A binder for this site on phosphopantetheine adenylyltransferase had to satisfy two kinds of chemistry. Leucine and methionine side chains offered greasy surface to bury, while nearby polar side chains and backbone groups needed hydrogen-bond partners wherever water was displaced.

Target sequence: MSDSGVRAVYPGSFDPFTEGHLDVLNRARHLFDDVVVLVAVNSSKHPDTDEEQRAAAVRAVLPVEWTSVTVAAWRGLTATYCRRHGVDVIIRGVRNTTDLQLEHRLAAMNQSLGVPTVFLPAQPGLAAVSSTVVREARSG

Starting minibinder, 89 residues: HELLDKIEELIKKLEKMPAGTKEFERKLNELLKLFQEFYNDPELMAKYYPEFIRFTARFYRLFERFAEVTPPTNPVFIKVESFLASLFN

Backbone model:
Amino acid sequence: MSDSGVRAVYPGSFDPFTEGHLDVLNRARHLFDDVVVLVAVNSSKHPDTDEEQRAAAVRAVLPVEWTSVTVAAWRGLTATYCRRHGVDVIIRGVRNTTDLQLEHRLAAMNQSLGVPTVFLPAQPGLAAVSSTVVREARSG
Amino acid sequence: HELLDKIEELIKKLEKMPAGTKEFERKLNELLKLFQEFYNDPELMAKYYPEFIRFTARFYRLFERFAEVTPPTNPVFIKVESFLASLFN
């Protein structure tokens, strides 16, 4: 792992993992030697979380040839995962300028712990599709 | 500023204490309340944002020590993790 270059994490709820997420991941995997898709829940306590099921769903849609991409489920803070697993950088997808203000604050906070963030903009046609929009459409 | 002095003093006390005591837990909860007061004050956040970032990194490290010895069902654990997640996640 240490000899393989830069390890990055791509965190999110991924509920569900969308075409927009897949596009960001595809571009990220060309920039870093290893990318972990971190299917995350913010609370370590939450007993009814399905992060393992969501991680399995992500694995099922990833091309098999993307051998530098792995998927992990995680409860808690992304920064803790990074420290424990030797992650060098956090990847965040950004859809618009409104997202960027929040993402900049998150990045500054994580940088204070020694983990820099790289932003990858969503492609225009894919920026309108989010996990929330997909979930609301499914529920009707 | 008085709030910033309180926060730094409390951080320093916590950094010298064992993480598995009732006193640590009480002081960590007090620290959370002071951070929430800071975060919810737009003028303080604008003026002292670099201090906020530096103090929060120390708060995070204190929380990690607490989490090593405290189950995630603990009420202080839940509240502190939720606040830190809003800043880091």
């Amino acid at each position: 792992m240490s000899d393989s270059g830069v390890r990055a994490v791509y965190p999110g709820s991924f509920d569900p993992f969308t075409e927009g997420h897949l596009d960001v991941l595809n571009r990220a995997r060309h920039l870093f030697d290893d990318v972990v898709v971190l299917v995350a829940v913010n609370s370590s306590k939450h007993p009814d979380t399905d992060e393992e099921q969501r991680a399995a769903a992500v694995r099922a849609v990833l091309p098999v040839e993307w051998t530098s991409v792995t998927v992990a489920a995680w409860r808690g803070l992304t920064a803790t995962y990074c420290r424990r697993h030797g992650v060098d950088v956090i990847i965040r997808g950004v859809r618009n300028t409104t997202d960027l203000q929040l993402e900049h604050r998150l990045a500054a906070m994580n940088q204070s712990l020694g983990v820099p963030t790289v932003f990858l903009p969503a492609q225009p046609g894919l920026a309108a599709v989010s996990s929330t929009v997909v979930r609301e459409a499914r529920s009707g | 500023h008085e709030l910033l002095d309180k926060i730094e003093e409390l951080i320093k006390k916590l950094e010298k204490m064992p993480a598995g005591t009732k006193e640590f837990e009480r002081k960590l909860n007090e620290l959370l309340k002071l951070f929430q007061e800071f975060y919810n004050d737009p003028e303080l956040m604008a003026k002292y944002y670099p201090e906020f970032i530096r103090f929060t990194a120390r708060f995070y490290r204190l929380f990690e020590r607490f989490a090593e010895v405290t189950p995630p069902t603990n009420p202080v654990f839940i509240k502190v993790e939720s606040f830190l997640a809003s800043l880091f996640n």

All structures, and every verdict on whether binding rose, fell or held, were computed rather than measured.

The binder presented its third and fourth helices. On helix 3, Y60 lay against target L77, A79 and L113 and hydrogen-bonded to target T80. Helix 4 reached from the target's N42–K45 loop to its helical M109. Each candidate was built from, and compared with, the best design so far, called the working design.

## Candidate 1: A57I/F88V

The prediction for A57I/F88V against the target was strongly unfavorable. Binder F88, on helix 4, had rested against target M109, N110 and L113, while A57, on helix 3, had grazed target S112 and L113. The variant could not be placed reliably. Valine may have been too short to replace the ring, or isoleucine too bulky to replace alanine.

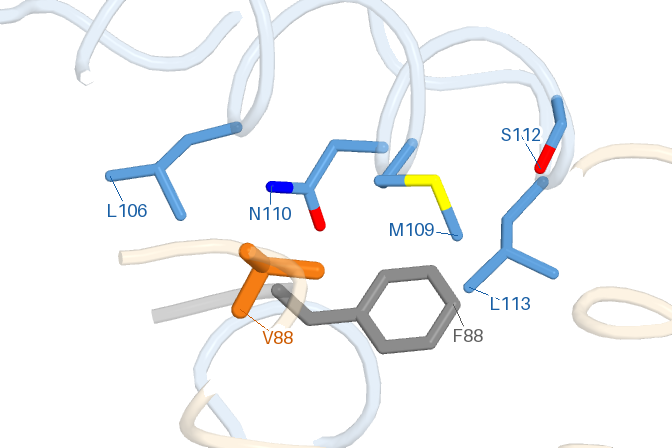
F88V overlaid on the earlier pose, with the old side chain gray, the new one orange, and target residues including M109, N110 and L113 blue. The close-ups each come from a single predicted structure, whose polar contacts are dashed; the text counts only contacts that most of the models share.

## Candidate 2: Y49E/L84K

In silico, the Y49E/L84K variant's affinity declined sharply. Binder L84, on helix 4, had met target L77, and Y49, on helix 3, had brushed target R105. No dependable pose emerged, but putting a charge into a leucine-to-leucine contact was a plausible cost.

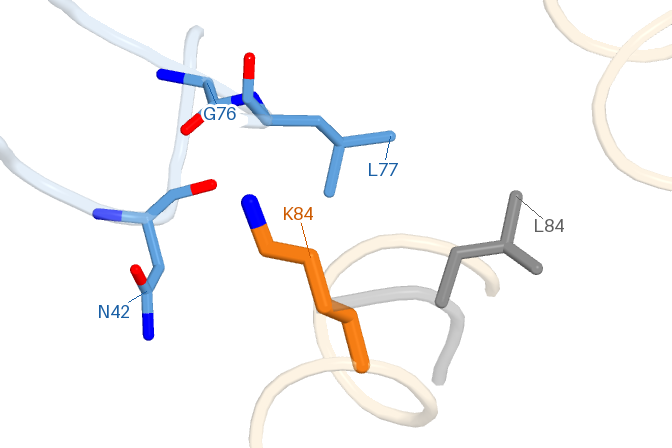
L84K overlaid on the earlier pose, beside target N42, G76 and L77.

## Candidate 3: T56I/R61Y

Once T56I/R61Y was made, the binder was expected to grip the target far more tightly. On helix 3, R61 had only skimmed target S112 and L113, whereas Y61 settled against target R83 and L113. Binder Y60 also gained contact with that arginine, while I56 touched target M109 more lightly than threonine had. Replacing a positive charge near an arginine with a flat ring probably helped, although neither mutation was tested alone. This became the working design.

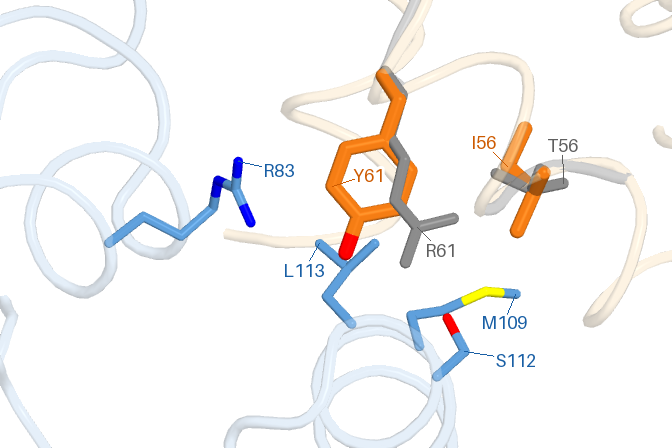
R61Y and T56I with target R83, M109, S112 and L113.

## Candidate 4: F52Y/A57G

With F52Y/A57G applied, predicted binding was reduced. Either ring at binder position 52 lay against target M109. Binder A57, however, had been resting on target S112, and glycine kept only a glancing contact with target L113. Losing the methyl group may have loosened both the interface and helix 3, or the new hydroxyl may have disliked its greasy surroundings.

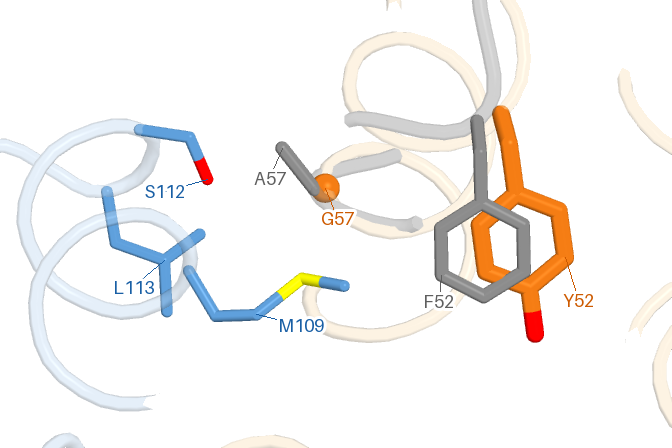
F52Y and A57G with target M109, S112 and L113.

## Candidate 5: Y39W/Y61Q

What Y39W/Y61Q produced in the model was much weaker binding. Binder Y39, on helix 2, had scarcely reached target R105, while Y61 had covered target R83 and L113. With no trustworthy pose, the missing ring at 61 was only a suspect, as was tryptophan's bulk.

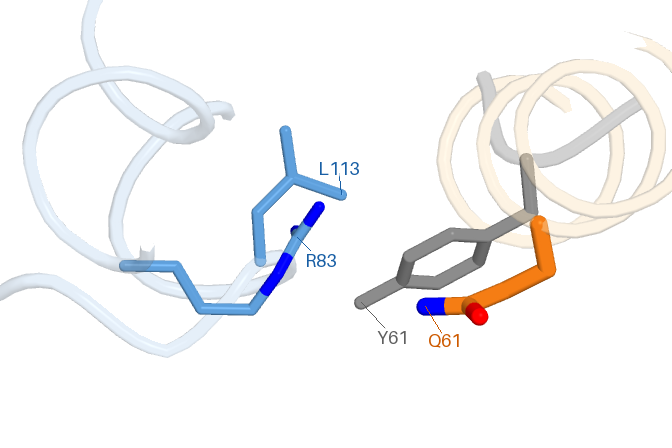
Y61Q with target R83 and L113.

## Candidate 6: Y49F/S86D

Y49F/S86D was computed to be highly unfavorable for binding. Binder F49 sat more fully on target R105 and M109, but D86 lost serine's faint contacts with target R105 and L106, and binder Y60 left target A79. Aspartate's poor fit in helices may have outweighed the added packing.

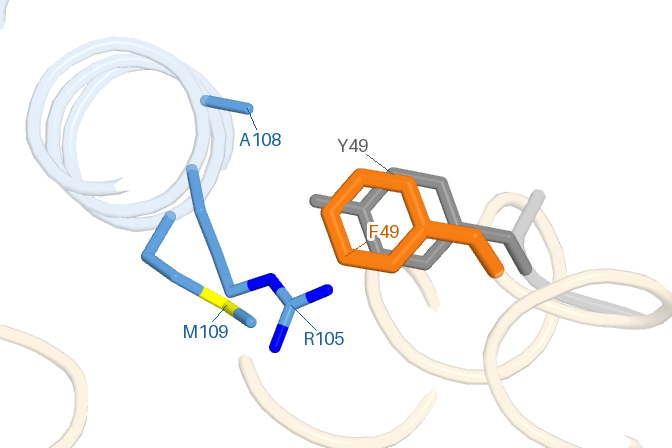
Y49F with target R105, A108 and M109.

## Candidate 7: A57Y/E81N

The A57Y/E81N variant's modelled affinity fell far below the working design's. Binder Y57 gained hydrogen bonds to target S112 and the M109 backbone. On helix 4, however, E81 had hydrogen-bonded to both the side chain and backbone of target S44, and the shorter N81 lay against target G76 instead. The pose shifted, taking binder Y60 and Y61 off target R83 and binder L87 off target M109. The new bonds apparently could not repay those losses.

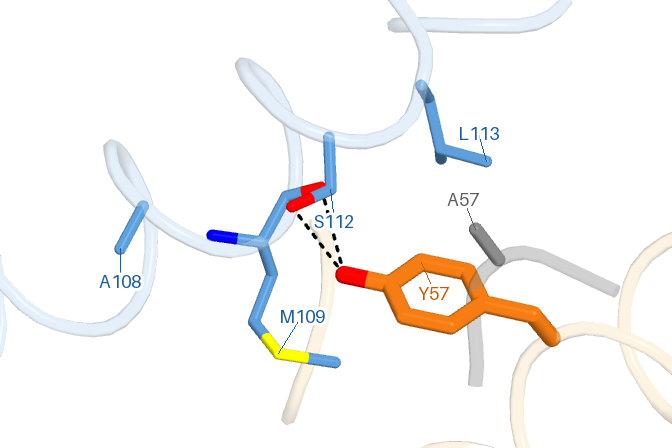
A57Y with target A108, M109, S112 and L113.

## Candidate 8: F77Y/E81K

After F77Y/E81K, the binder was predicted to hold the target far more loosely. Binder F77 and E81 had both engaged target S44. Now Y77 found no steady partner, K81 merely grazed target R75 and G76, and binder Y60 lost target A79. Lysine's charged tip cannot accept hydrogen bonds as glutamate does, which may have helped release the loop.

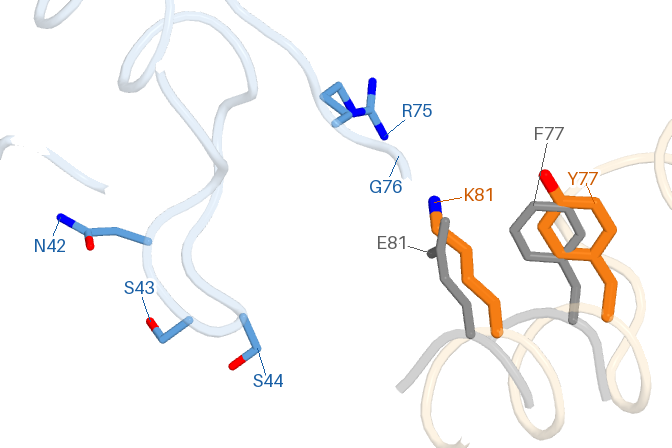
E81K and F77Y with target S43, S44, R75 and G76.

## Candidate 9: I78M/A85P

With I78M/A85P in place, computed binding was greatly reduced. Binder I78 and A85 had leaned on target K45 and N42, respectively, and their replacements could not be located with confidence. Proline lacks the backbone amide hydrogen that a helix uses, so it may have distorted helix 4.

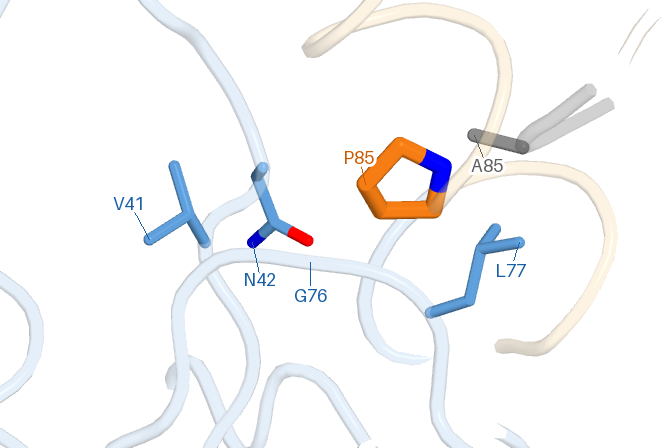
A85P with target V41, N42, G76 and L77.

## Candidate 10: I53F/E64Q

I53F/E64Q produced much weaker predicted binding. On helix 3, I53 had contacted target M109, and E64 had hydrogen-bonded to target T80. The bound arrangement became uncertain. Possible causes were crowding by the larger ring and the loss of a negative charge near target R83.

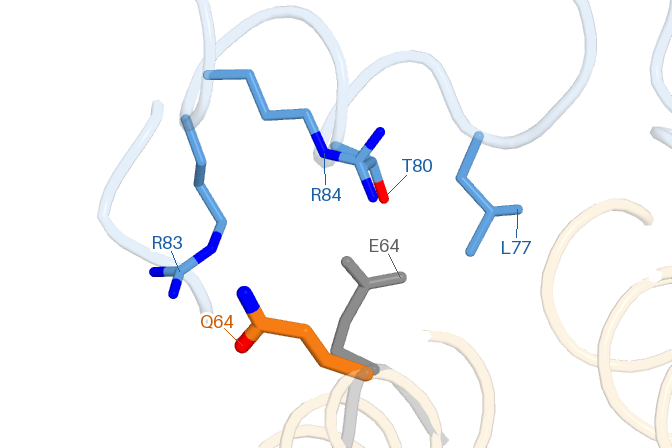
E64Q overlaid on the earlier pose, with target T80, R83 and R84.

## Candidate 11: F77L/L87S

For F77L/L87S, the computed effect on binding was very unfavorable. Leucine at binder position 77 lost the ring's contact with target S44, while binder S87 still met target M109, though with less nonpolar surface to offer. Binder Y49 gained target R105, but Y60, Y61 and E64 lost packing against target A79, R83 and T80, respectively. Trimming helix 4 thus seemed to unsettle helix 3.

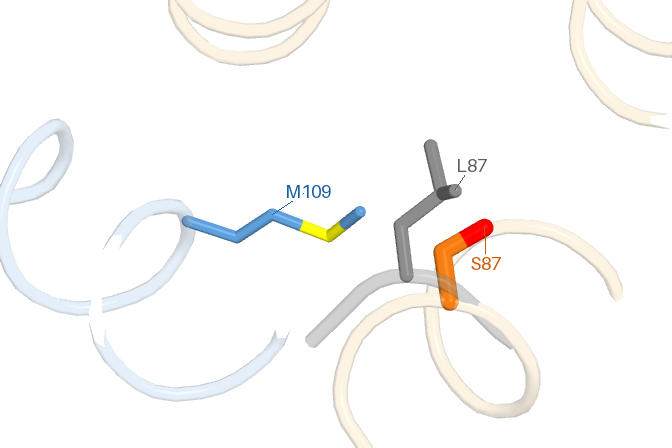
L87S with target M109.

## Candidate 12: L87N/F88S

In silico, affinity dropped steeply for L87N/F88S. Both original binder residues had covered target M109, and their smaller, polar replacements made only light contacts. Binder E81 picked up target L77, but this probably did little to offset the lost hydrophobic burial.

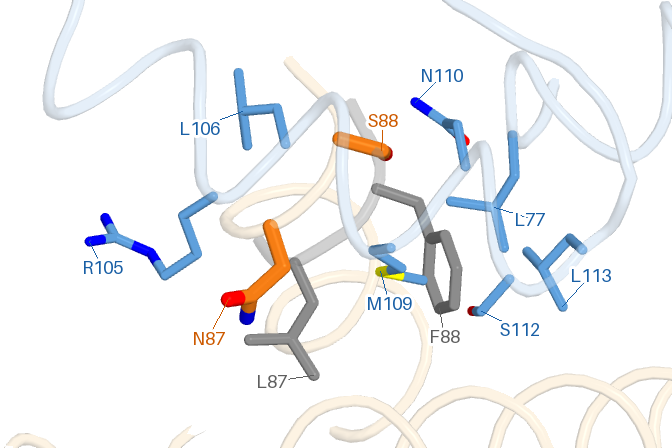
F88S and L87N with target L77, L106, M109 and N110.

## Candidate 13: Y61F/F88M

Once Y61F/F88M was made, the binder's predicted grip tightened. Binder F61 kept tyrosine's contacts with target R83 and L113, suggesting that the hydroxyl was dispensable. Binder M88 retained target M109 and L113 and the hydrogen bond from its own backbone to target N110, while trading packing on that asparagine for target L77. Flexible methionine may have fitted this greasy patch better, though its share of the gain was not isolated. Both mutations entered the working design.

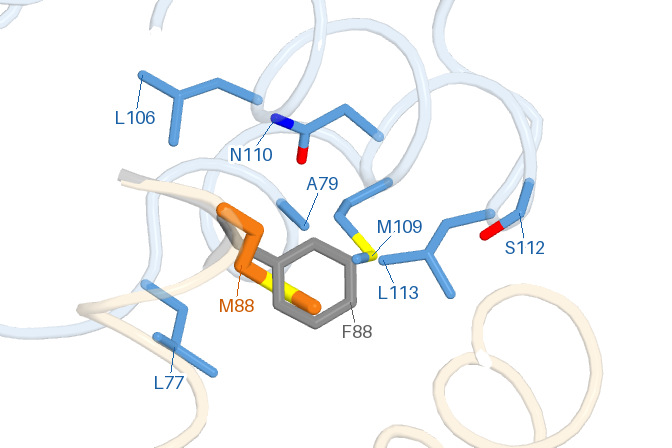
F88M with target L77, M109, N110 and L113.

## Candidate 14: Y49E/A57Y

With Y49E/A57Y applied, binding was expected to weaken. Binder E49 lost light contacts with target A108 and M109 and only brushed target R105, forming no salt bridge. Binder Y57 pressed on target L113, which alanine had just skimmed, while F61 lost that same contact. The two rings may have competed for one leucine.

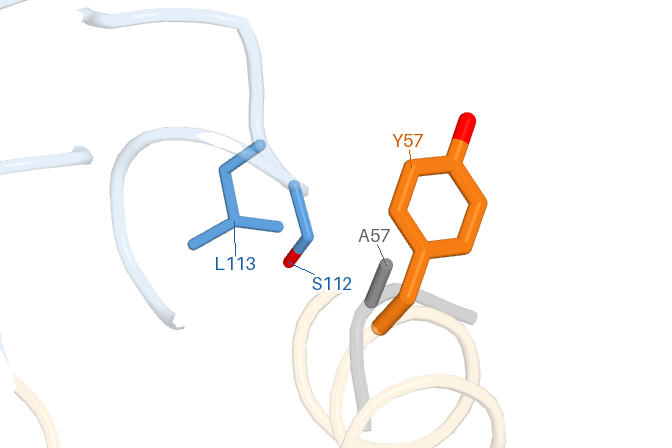
A57Y with target S112 and L113.

## Candidate 15: A57R/E81R

What A57R/E81R yielded was weaker modelled binding. Binder R57 reached target L113 and hydrogen-bonded to the target's S112 backbone. Binder R81 gave up glutamate's bonds to target S44 for one to the target's R75 backbone, plus contact with target L77. Again, new partners seemed a poor exchange for the serine loop.

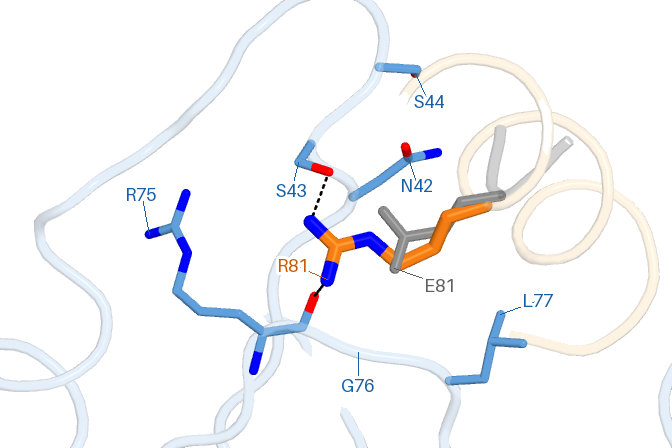
E81R with target S43, S44, R75 and L77.

## Candidate 16: E81Q/M88E

The forecast for E81Q/M88E was strongly unfavorable. Binder E81 had held target S44, and M88 had nestled among target L77, M109 and L113. No reliable complex was obtained, but burying a carboxylate among those side chains would probably be costly, and neutral glutamine may have held the serine less well.

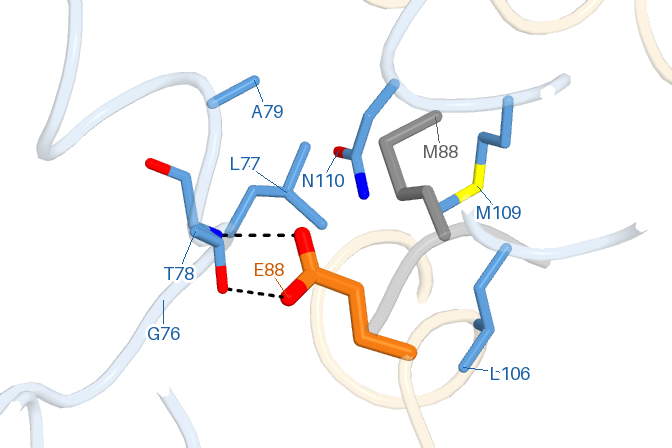
M88E with target L77, L106, M109 and N110.

## Candidate 17: I78K/L84F

The computed affinity of I78K/L84F fell far short of the working design's. Binder I78 had rested on target K45, and L84 on target L77. The variant's placement was unresolved. The new lysine may have repelled the target's, or phenylalanine may have overfilled the space leucine occupied.

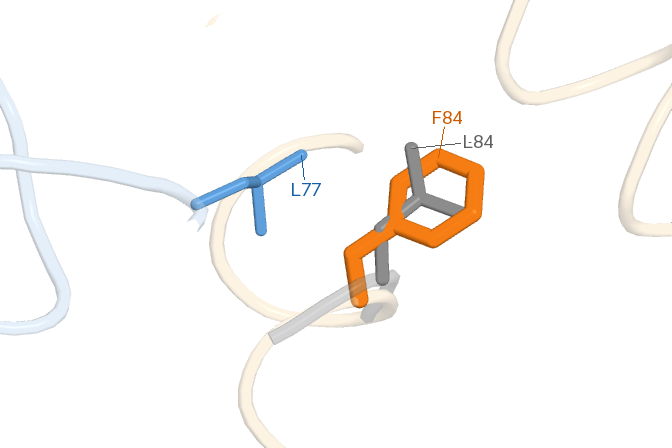
L84F overlaid on the earlier pose, beside target L77.

## The final design and the site's preferences

The best design was candidate 13, which carried T56I/R61F/F88M relative to the start and was predicted to bind far better than it.

Final sequence: HELLDKIEELIKKLEKMPAGTKEFERKLNELLKLFQEFYNDPELMAKYYPEFIRFIARFYFLFERFAEVTPPTNPVFIKVESFLASLMN

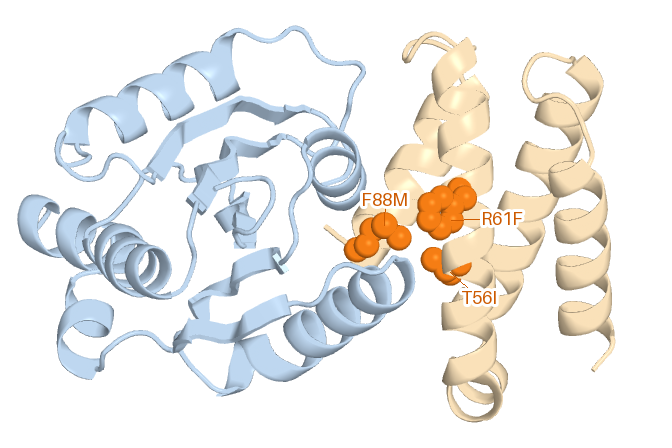
The final complex, with the target pale blue, the binder pale orange and side chains that differ from the start as orange spheres.

The predictions favored nonpolar cover over target L77, M109 and L113. Binder F52, I53 and I56 gathered around the methionine, F63 and L84 met target L77, and M88 spanned all three. An aromatic ring at binder position 61 suited target R83 and L113, alongside Y60. Polar contacts completed the interface: binder Y60 and E64 bonded to target T80, binder E81 to target S44, and binder N89 to target N42 and the G76 and T78 backbone.

Because mutations came in pairs, preferences at single positions remained inferences. On the binder, the predictions favored keeping alanine at 57, phenylalanine at 77, glutamate at 81, leucine at 84 and 87, and a long hydrophobic side chain at 88. They argued against small or charged residues at 88, proline within helix 4, and new contacts bought at the expense of the target's S44 loop.